Fitting an Antibody to the Helical Face of HigA

How does a binder grip a surface where charged, polar and aromatic side chains lie side by side? Covering a ring can pay, but covering a charge or an amide costs energy unless a new partner replaces the displaced water. Such a site is found on the helices and adjoining loops of the bacterial killer suppression protein HigA. All structures here are models, and every binding outcome is a prediction drawn from them rather than a measurement.

The target sequence is MDIVFESSKFEEECNNQRLLVKNHGADRAKRIRKRLDHLRYYANVLEDMRNLPGRCHELIHDRAGQLALDLDHPYRLIFEPADESIPTKSDGGLDWNQVTAVRIIGVENYHGK

The starting antibody Fv is VH: EVQLQQSGAELVKPGASVKLSCTASGFDYNSNYAHWVKQRPEQGLEWIGRILFTNGKTKYDPKFQGKATITADTSSNSAYLQLSSLTSEDTAVYYCSRWESENAKHYWGQGTLVTVSA VL: DIQMTQSPSSLSASLGGKVTITCKASQDITELLAWYQHKPGKGPRLLIHYSTRLQPGIPSRFSGSGSGRDYSFSISNLEPEDIATYYCLQLFRPYTFGGGTKLEIK

Computed backbone of the complex, before any changes:
Amino acid sequence: MDIVFESSKFEEECNNQRLLVKNHGADRAKRIRKRLDHLRYYANVLEDMRNLPGRCHELIHDRAGQLALDLDHPYRLIFEPADESIPTKSDGGLDWNQVTAVRIIGVENYHGK
Amino acid sequence: EVQLQQSGAELVKPGASVKLSCTASGFDYNSNYAHWVKQRPEQGLEWIGRILFTNGKTKYDPKFQGKATITADTSSNSAYLQLSSLTSEDTAVYYCSRWESENAKHYWGQGTLVTVSA
Amino acid sequence: DIQMTQSPSSLSASLGGKVTITCKASQDITELLAWYQHKPGKGPRLLIHYSTRLQPGIPSRFSGSGSGRDYSFSISNLEPEDIATYYCLQLFRPYTFGGGTKLEIK
């Protein structure tokens, strides 16, 4: 699916293996790349991420509208839908079968908010 | 229980076009993908392309670009494969598949034989 | 284009035995590989997704492994129903089947 980055700095890191490893460590960098490759090349819609490693899920409360993919604990890759019109089901929930673009926000420590 | 019924066998002449159909029954809006796969007797399975059933977006193997056109009709829960400018290399069994996701619940039709003969 | 090299093209094995089939991708496909069984007169059947994950209802004598560019598929305790052609399918970007492996049982 289509990927855009909220941060030019993080985009630069993701496009440069040495920089990604420098800033995140080898294990986390490998997981970040794998998650991004799955989003970019494998998934056609967000639903395709549901049954892959990384436990793709929606965030709640003050993070509602964002999603997470697990990296090495306690780090997560945070992203959100980037479709021109955010697709919703009849019940108002996000329609993962209609999400075709995402915006990558960054890497966050789940416990260190 | 999704069941796929493909259209019947086709005997066609070189240079013609053919349109194959694949209709799902027993369900459903949640099968997002329709794929088409070609099988020649000696070359195994070849992926032709797919359509996202809900938005009509397609992808094709480069070998089938310009040869194959995949369409879908949400109202009849059907997918179609049109093959143009037929040659003897297009003689094959063509399978349709409906996937609920890329990683689960792949349903397959029985195949449709297309024979291209002068 | 991602090329998939599947080996061997054919196998002959005894009932109760074990066979192993390999697929090599032309590039890293991040474990995005499926294994299919195809019997004459029927549509293909998905056995394994994400290189290792058995589909519901598939017997545990089927298994898959691998990473990066190199993947393996095995059938243990071979039964007569396992006579089929087996294919790998890469799912990373536009899909590519391996050449197939025809399994015969002696």
């Amino acid at each position: 699916m289509d990927i855009v980055f909220e941060s030019s700095k993080f985009e630069e890191e993701c496009n440069n293996q040495r920089l990604l490893v420098k800033n995140h460590g080898a294990d986390r960098a490998k997981r970040i790349r794998k998650r991004l490759d799955h989003l970019r090349y494998y998934a056609n819609v967000l639903e395709d991420m549901r049954n892959l490693p990384g436990r793709c899920h929606e965030l709640i409360h003050d993070r509602a509208g964002q999603l997470a993919l697990d990296l090495d604990h306690p780090y997560r890759l945070i992203f959100e839908p980037a479709d021109e019109s955010i697709p919703t089901k009849s019940d108002g929930g996000l329609d993962w079968n209609q999400v075709t673009a995402v915006r990558i926000i960054g890497v966050e420590n789940y416990h260190g908010k | 229980e999704v069941q796929l019924q493909q259209s019947g066998a086709e005997l066609v002449k070189p240079g013609a076009s053919v349109k194959l159909s694949c209709t799902a029954s027993g369900f459903d809006y949640n099968s997002n993908y329709a794929h088409w796969v070609k099988q020649r007797p000696e070359q195994g399975l070849e992926w032709i392309g797919r359509i996202l059933f809900t938005n009509g977006k397609t992808k094709y193997d480069p070998k089938f670009q310009g040869k194959a056109t995949i369409t879908a009709d949400t109202s009849s829960n059907s997918a179609y494969l049109q093959l143009s400018s037929l040659t003897s290399e297009d003689t094959a069994v063509y399978y349709c598949s409906r996937w609920e996701s890329e990683n689960a619940k792949h349903y397959w039709g029985q195949g449709t034989l297309v024979t291209v003969s002068a | 284009d991602i090329q998939m090299t599947q080996s061997p093209s054919s196998l002959s094995a005894s009932l109760g035995g074990k066979v192993t089939i390999t697929c090599k991708a032309s590039q890293d496909i991040t474990e995005l590989l499926a294994w299919y069984q195809h019997k004459p007169g029927k549509g293909p059947r998905l056995l394994i997704h994400y290189s290792t994950r058995l589909q519901p209802g598939i017997p545990s004598r089927f298994s898959g492994s691998g990473s990066g560019r190199d993947y393996s598929f095995s059938i243990s305790n071979l039964e007569p129903e396992d006579i089929a052609t087996y294919y790998c399918l890469q799912l990373f970007r536009p899909y590519t089947f391996g050449g197939g492996t025809k399994l015969e049982i002696k």

Antibody residues are marked HC (heavy chain) or LC (light chain) and numbered sequentially along each chain; unmarked residues belong to the target. Each round modifies the best design so far, called the reference.

The first round introduces HC T54V, and predicted affinity is maintained. HC Thr54 only grazes Asn97 and Gln98, whereas valine, with a methyl in place of the hydroxyl, rests against Gln98 and Thr100. The added packing brings no clear gain, so the starting design remains the reference.

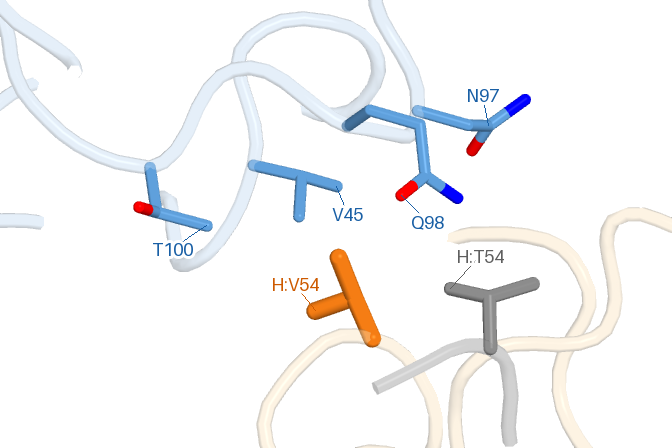
HC T54V near Val45, Asn97, Gln98 and Thr100, with the old side chain gray, the new one orange and target residues blue. Throughout, dashed lines are the polar contacts of just the one model drawn; the description keeps to bonds found in a majority of the models.

The binder is next changed by HC T54P + LC E31G + LC L32F. Severe impairment is predicted, with no reliable pose. Glycine cannot keep the salt bridge from LC Glu31 to Lys34, phenylalanine may crowd the place LC Leu32 fills among His38, Tyr42 and Leu52, and proline constrains the backbone. Any of these could be responsible.

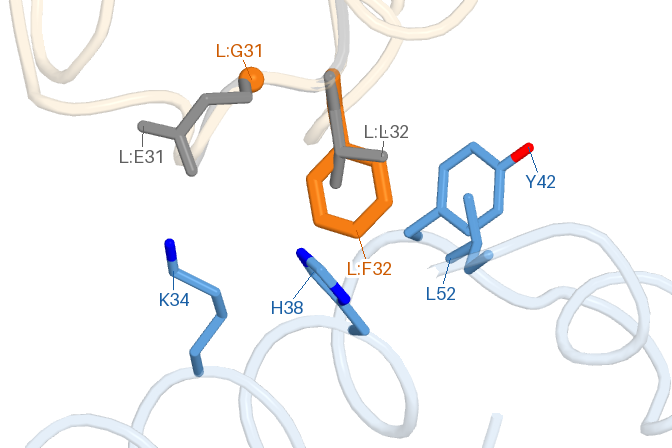
LC L32F and LC E31G laid onto the earlier pose, with Lys34, His38, Tyr42 and Leu52.

The HC Y33L + HC E102L + LC E31Y variant is dropped, being predicted to bind far worse. The leucines retain some packing but lose the hydrogen bonds from HC Tyr33 to Asp48 and from HC Glu102 to Asn44 and Asp48. The Lys34 salt bridge also disappears. Stranded polar groups probably outweigh the relief of removing an acid near Asp48.

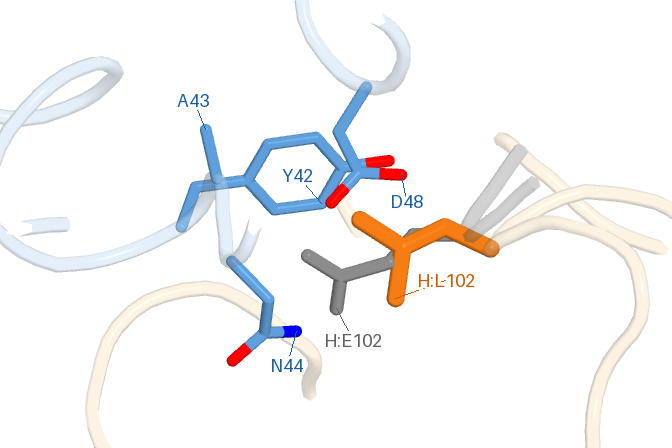
HC E102L beside Tyr42, Ala43, Asn44 and Asp48.

With HC Y33G + HC L52D + LC Y50F + LC Y95Q, predicted affinity worsens. HC Gly33 and LC Gln95 make no lasting contact where the tyrosines hydrogen-bonded to Asp48 and Asn44, and HC Asp52 merely brushes Asn44 and Val45. LC Phe50 keeps Leu52 but trades His38 and Pro53 for Tyr42. The separate costs are unknown.

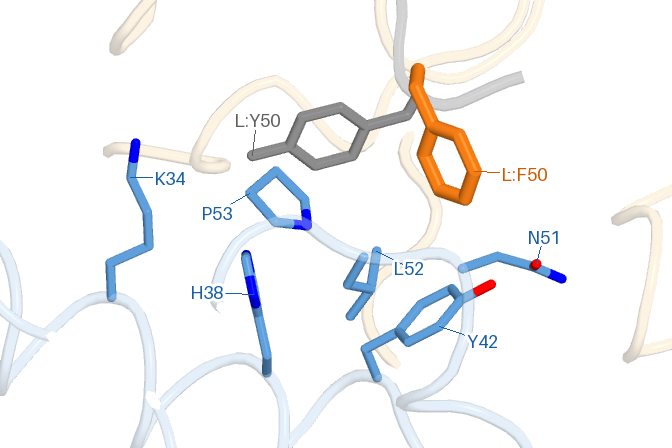
LC Y50F with Lys34, His38, Tyr42, Asn51, Leu52 and Pro53.

Round five applies HC R50K + HC K57G + LC Y50R. Modelled binding is badly impaired, and the complex is uncertain. HC Arg50 donates a hydrogen bond to Asn44 in the reference, while HC Lys57 has no regular partner. Replacing LC Tyr50 plausibly hurts, since a flexible cation is a poor substitute for a ring against His38, Leu52 and Pro53.

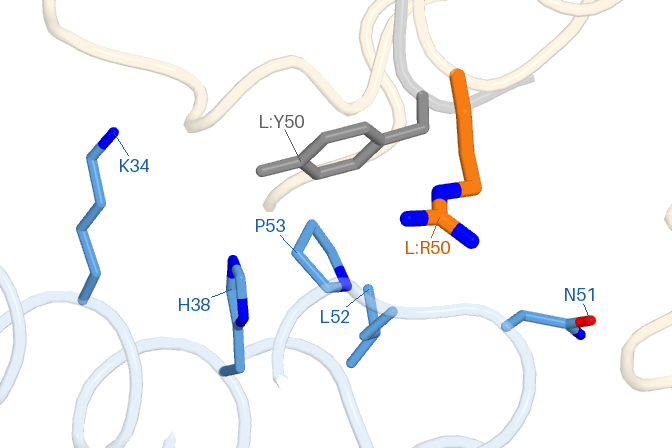
LC Y50R with Lys34, His38, Asn51, Leu52 and Pro53.

The HC N103R + LC E31D + LC F92W variant is set aside: it is expected to bind far worse and has no dependable pose. Arginine replaces a hydrogen-bond partner of Asn51, the shorter acid may fall short of Lys34, and tryptophan adds bulk against Asp37 and Tyr41. These possibilities cannot be separated.

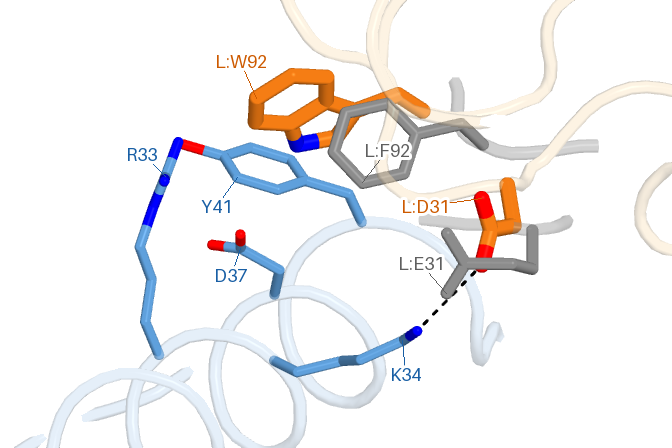
LC F92W and LC E31D near Arg33, Lys34, Asp37 and Tyr41.

Under HC L52Y + LC F92Y + LC R93G, predicted affinity improves, and this becomes the reference. HC Leu52 lay against Asn44; tyrosine instead packs on Val45 and hydrogen-bonds to the side chain and backbone of Asn97. LC Tyr92 preserves the packing on Asp37 and Tyr41 and adds a hydrogen bond to Asp37, while LC Gly93 gives up contact with Tyr41. HC Tyr33 takes over hydrogen bonding to Asn44 from HC Arg50 and HC Glu102. Rings with polar tips seem to suit this mixed surface, though the credit belongs to the set.

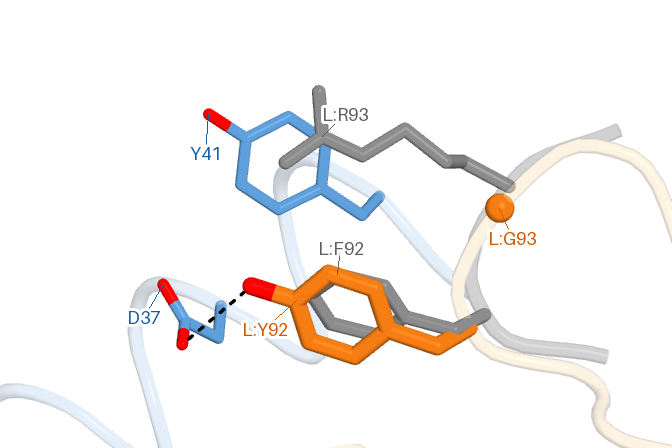
LC F92Y and LC R93G beside Asp37 and Tyr41.

Next comes HC S101W, and a large predicted impairment follows. The serine sits lightly against Glu47, Asp48, Asn51 and Asn97. With tryptophan the pose shifts, and the ring only skims Tyr42 and Asn51, suggesting too little room for an indole.

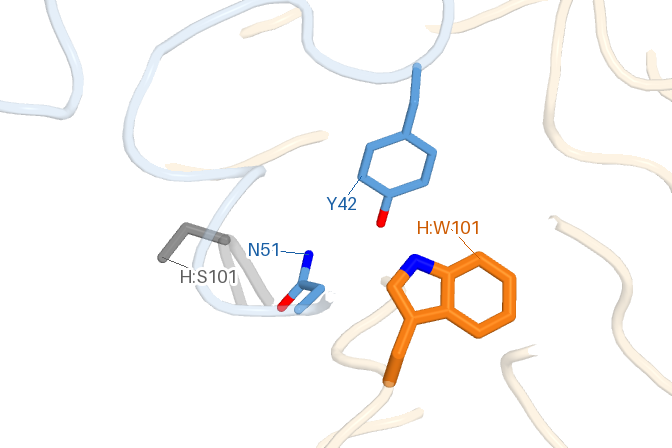
HC S101W with Tyr42 and Asn51, the old binder laid onto the new pose.

The HC R50T variant is discarded, with weaker predicted binding. Both residues hardly touch Asn44, but the neighbors rearrange. HC Tyr33 loses its bond to Asn44, and HC Tyr52 turns to Asn44 at the expense of Val45 and the Asn97 backbone. The arginine may help position these rings.

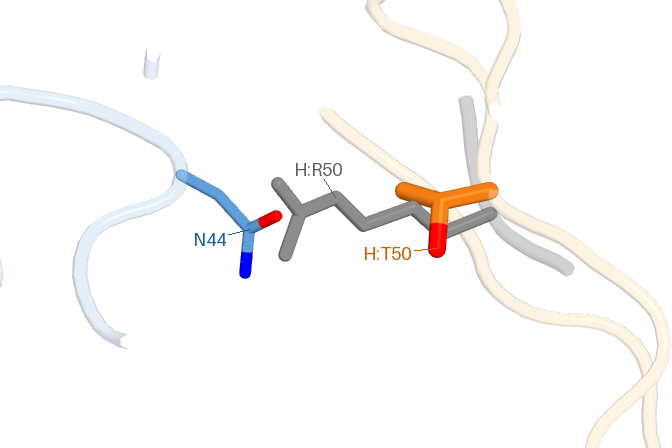
HC R50T near Asn44, the old binder laid onto the new pose.

On introducing LC L91P, predicted affinity falls sharply. Proline still packs on Tyr42, yet hydrogen bonds are lost from LC Tyr92 to Asp37, HC Tyr33 to Asn44 and HC Tyr52 to the Asn97 side chain. A restricted backbone probably distorts the loop and the wider fit.

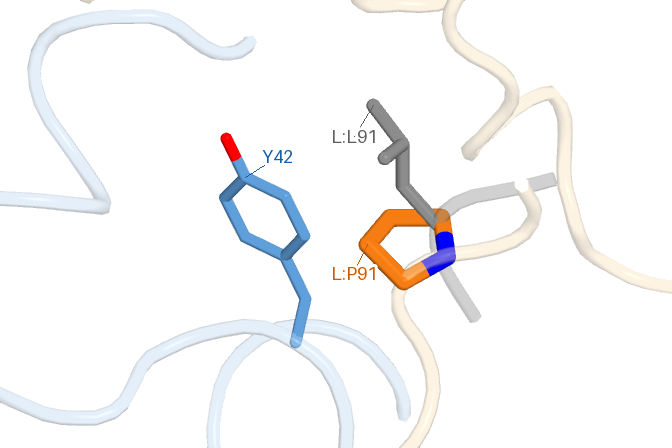
LC L91P against Tyr42.

The binder then receives LC Y92D, which greatly impairs computed binding and leaves no trustworthy pose. The mutation removes a ring that covers Asp37 and Tyr41 and puts a negative charge beside Asp37. Lost packing and repulsion likely act together.

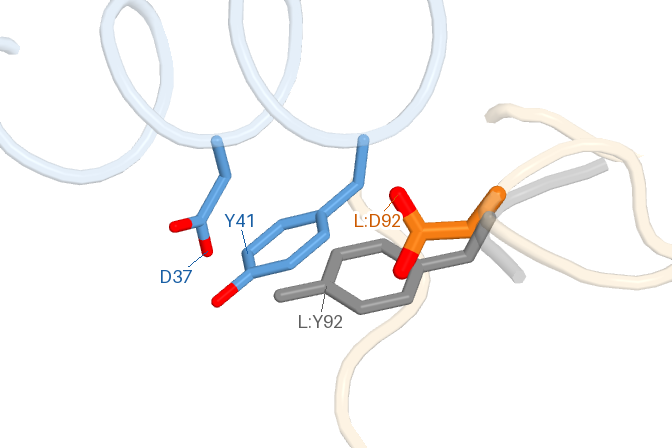
LC Y92D laid onto the earlier pose, with Asp37 and Tyr41.

The HC T54V variant, now made on the round-seven reference, is predicted to bind better and is kept. Both side chains pack on Gln98, and the only new contact is a distant one, LC Thr30 against Asp37. The contacts do not explain the gain well, but the contrast with round one shows that a mutation's effect can depend on its background.

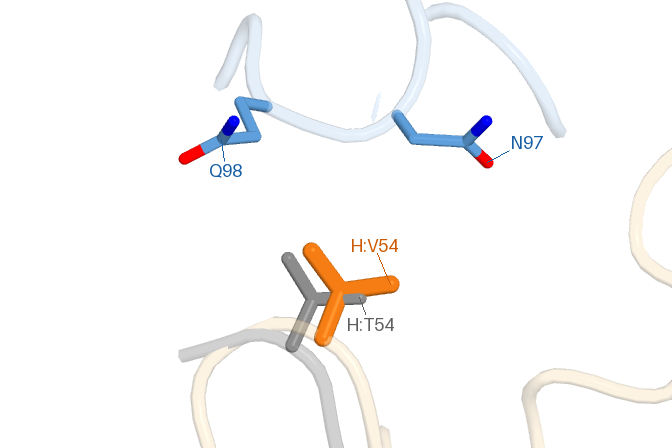
HC T54V beside Asn97 and Gln98.

With HC E102K + LC T30S + LC R53Y + LC L91A, predicted affinity improves, giving a new reference. HC Lys102 still packs on the target's Arg50 but no longer presents a like charge to Glu47. LC Ser30 keeps the backbone hydrogen bond with His38, loses the other, and bonds to Asp37 as LC Tyr92 ceases to. LC Tyr53 packs on Pro53, and LC His49 inherits the bond LC Arg53 made to the Asn51 backbone. LC Ala91 still reaches Tyr42. Relief of repulsion may contribute, but no mutation is tested alone.

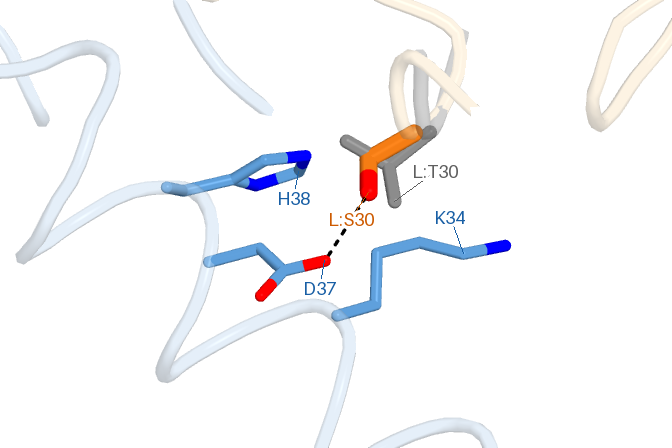
LC T30S with Lys34, Asp37 and His38.

The binder is altered by HC N32Y + HC K102N + LC E31Q + LC Y50W. The predicted loss is large, and no convincing complex forms. The mutations replace a hydrogen-bond partner of Asn97, remove a positive charge near Glu47, neutralize the partner of Lys34 and enlarge the ring against His38, Leu52 and Pro53. Their shares are unresolved.

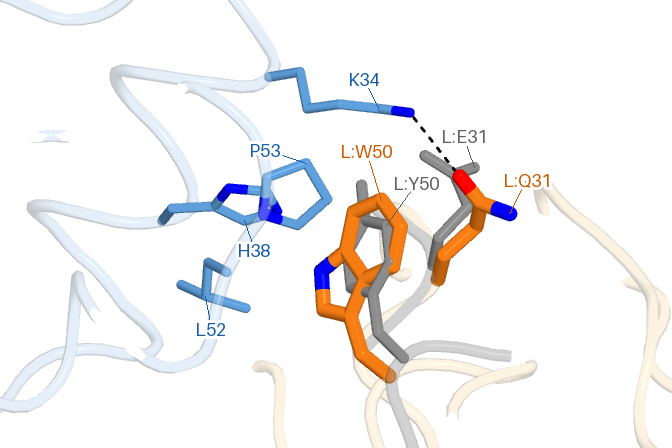
LC Y50W and LC E31Q with Lys34, His38, Leu52 and Pro53.

The HC Y33Q + HC A104R + LC L32Y variant is dropped, with far weaker predicted binding and no settled pose. Glutamine lacks the ring that lies on Asn44 and Asp48. Larger side chains may also crowd the contacts of HC Ala104 with Asn51 and of LC Leu32 with His38, Tyr42 and Leu52.

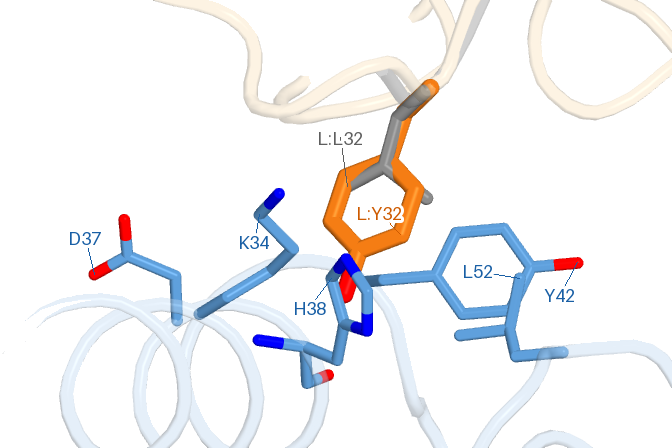
LC L32Y laid onto the earlier pose, with Lys34, Asp37, His38, Tyr42 and Leu52.

The best design comes from round thirteen and carries HC L52Y + T54V + E102K and LC T30S + R53Y + L91A + F92Y + R93G. It is predicted to bind far better than the start, through a confidently modelled interface.

Its sequence is VH: EVQLQQSGAELVKPGASVKLSCTASGFDYNSNYAHWVKQRPEQGLEWIGRIYFVNGKTKYDPKFQGKATITADTSSNSAYLQLSSLTSEDTAVYYCSRWESKNAKHYWGQGTLVTVSA VL: DIQMTQSPSSLSASLGGKVTITCKASQDISELLAWYQHKPGKGPRLLIHYSTYLQPGIPSRFSGSGSGRDYSFSISNLEPEDIATYYCLQAYGPYTFGGGTKLEIK

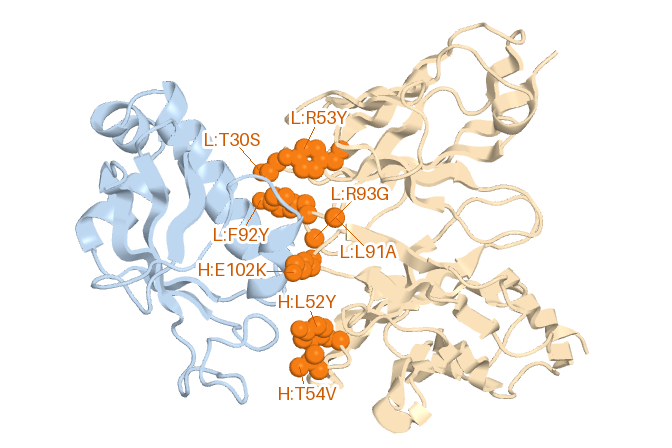
The final complex, with the target pale blue, the binder pale orange and side chains that differ from the start as orange spheres.

The predictions favor tyrosines that both pack and hydrogen-bond: HC Tyr33 at Asn44 and Asp48, and HC Tyr52 at Val45 and Asn97. They favor covering the patch of His38, Tyr42, Leu52 and Pro53 with LC Leu32, Ala91, Tyr50 and Tyr53, and laying LC Tyr92 over Asp37 and Tyr41. Around these, the preferred design has LC Glu31 paired with Lys34, LC Ser30 bonded to Asp37, HC Val54 on Gln98, lysine at HC 102 and arginine at HC 50.

Single mutations argue against bulk at HC 101, threonine at HC 50, proline at LC 91 and an acid at LC 92. Less certainly, because they appear only in combinations, the predictions also discourage replacing HC Tyr33, LC Glu31 or LC Tyr50, and enlarging LC Leu32.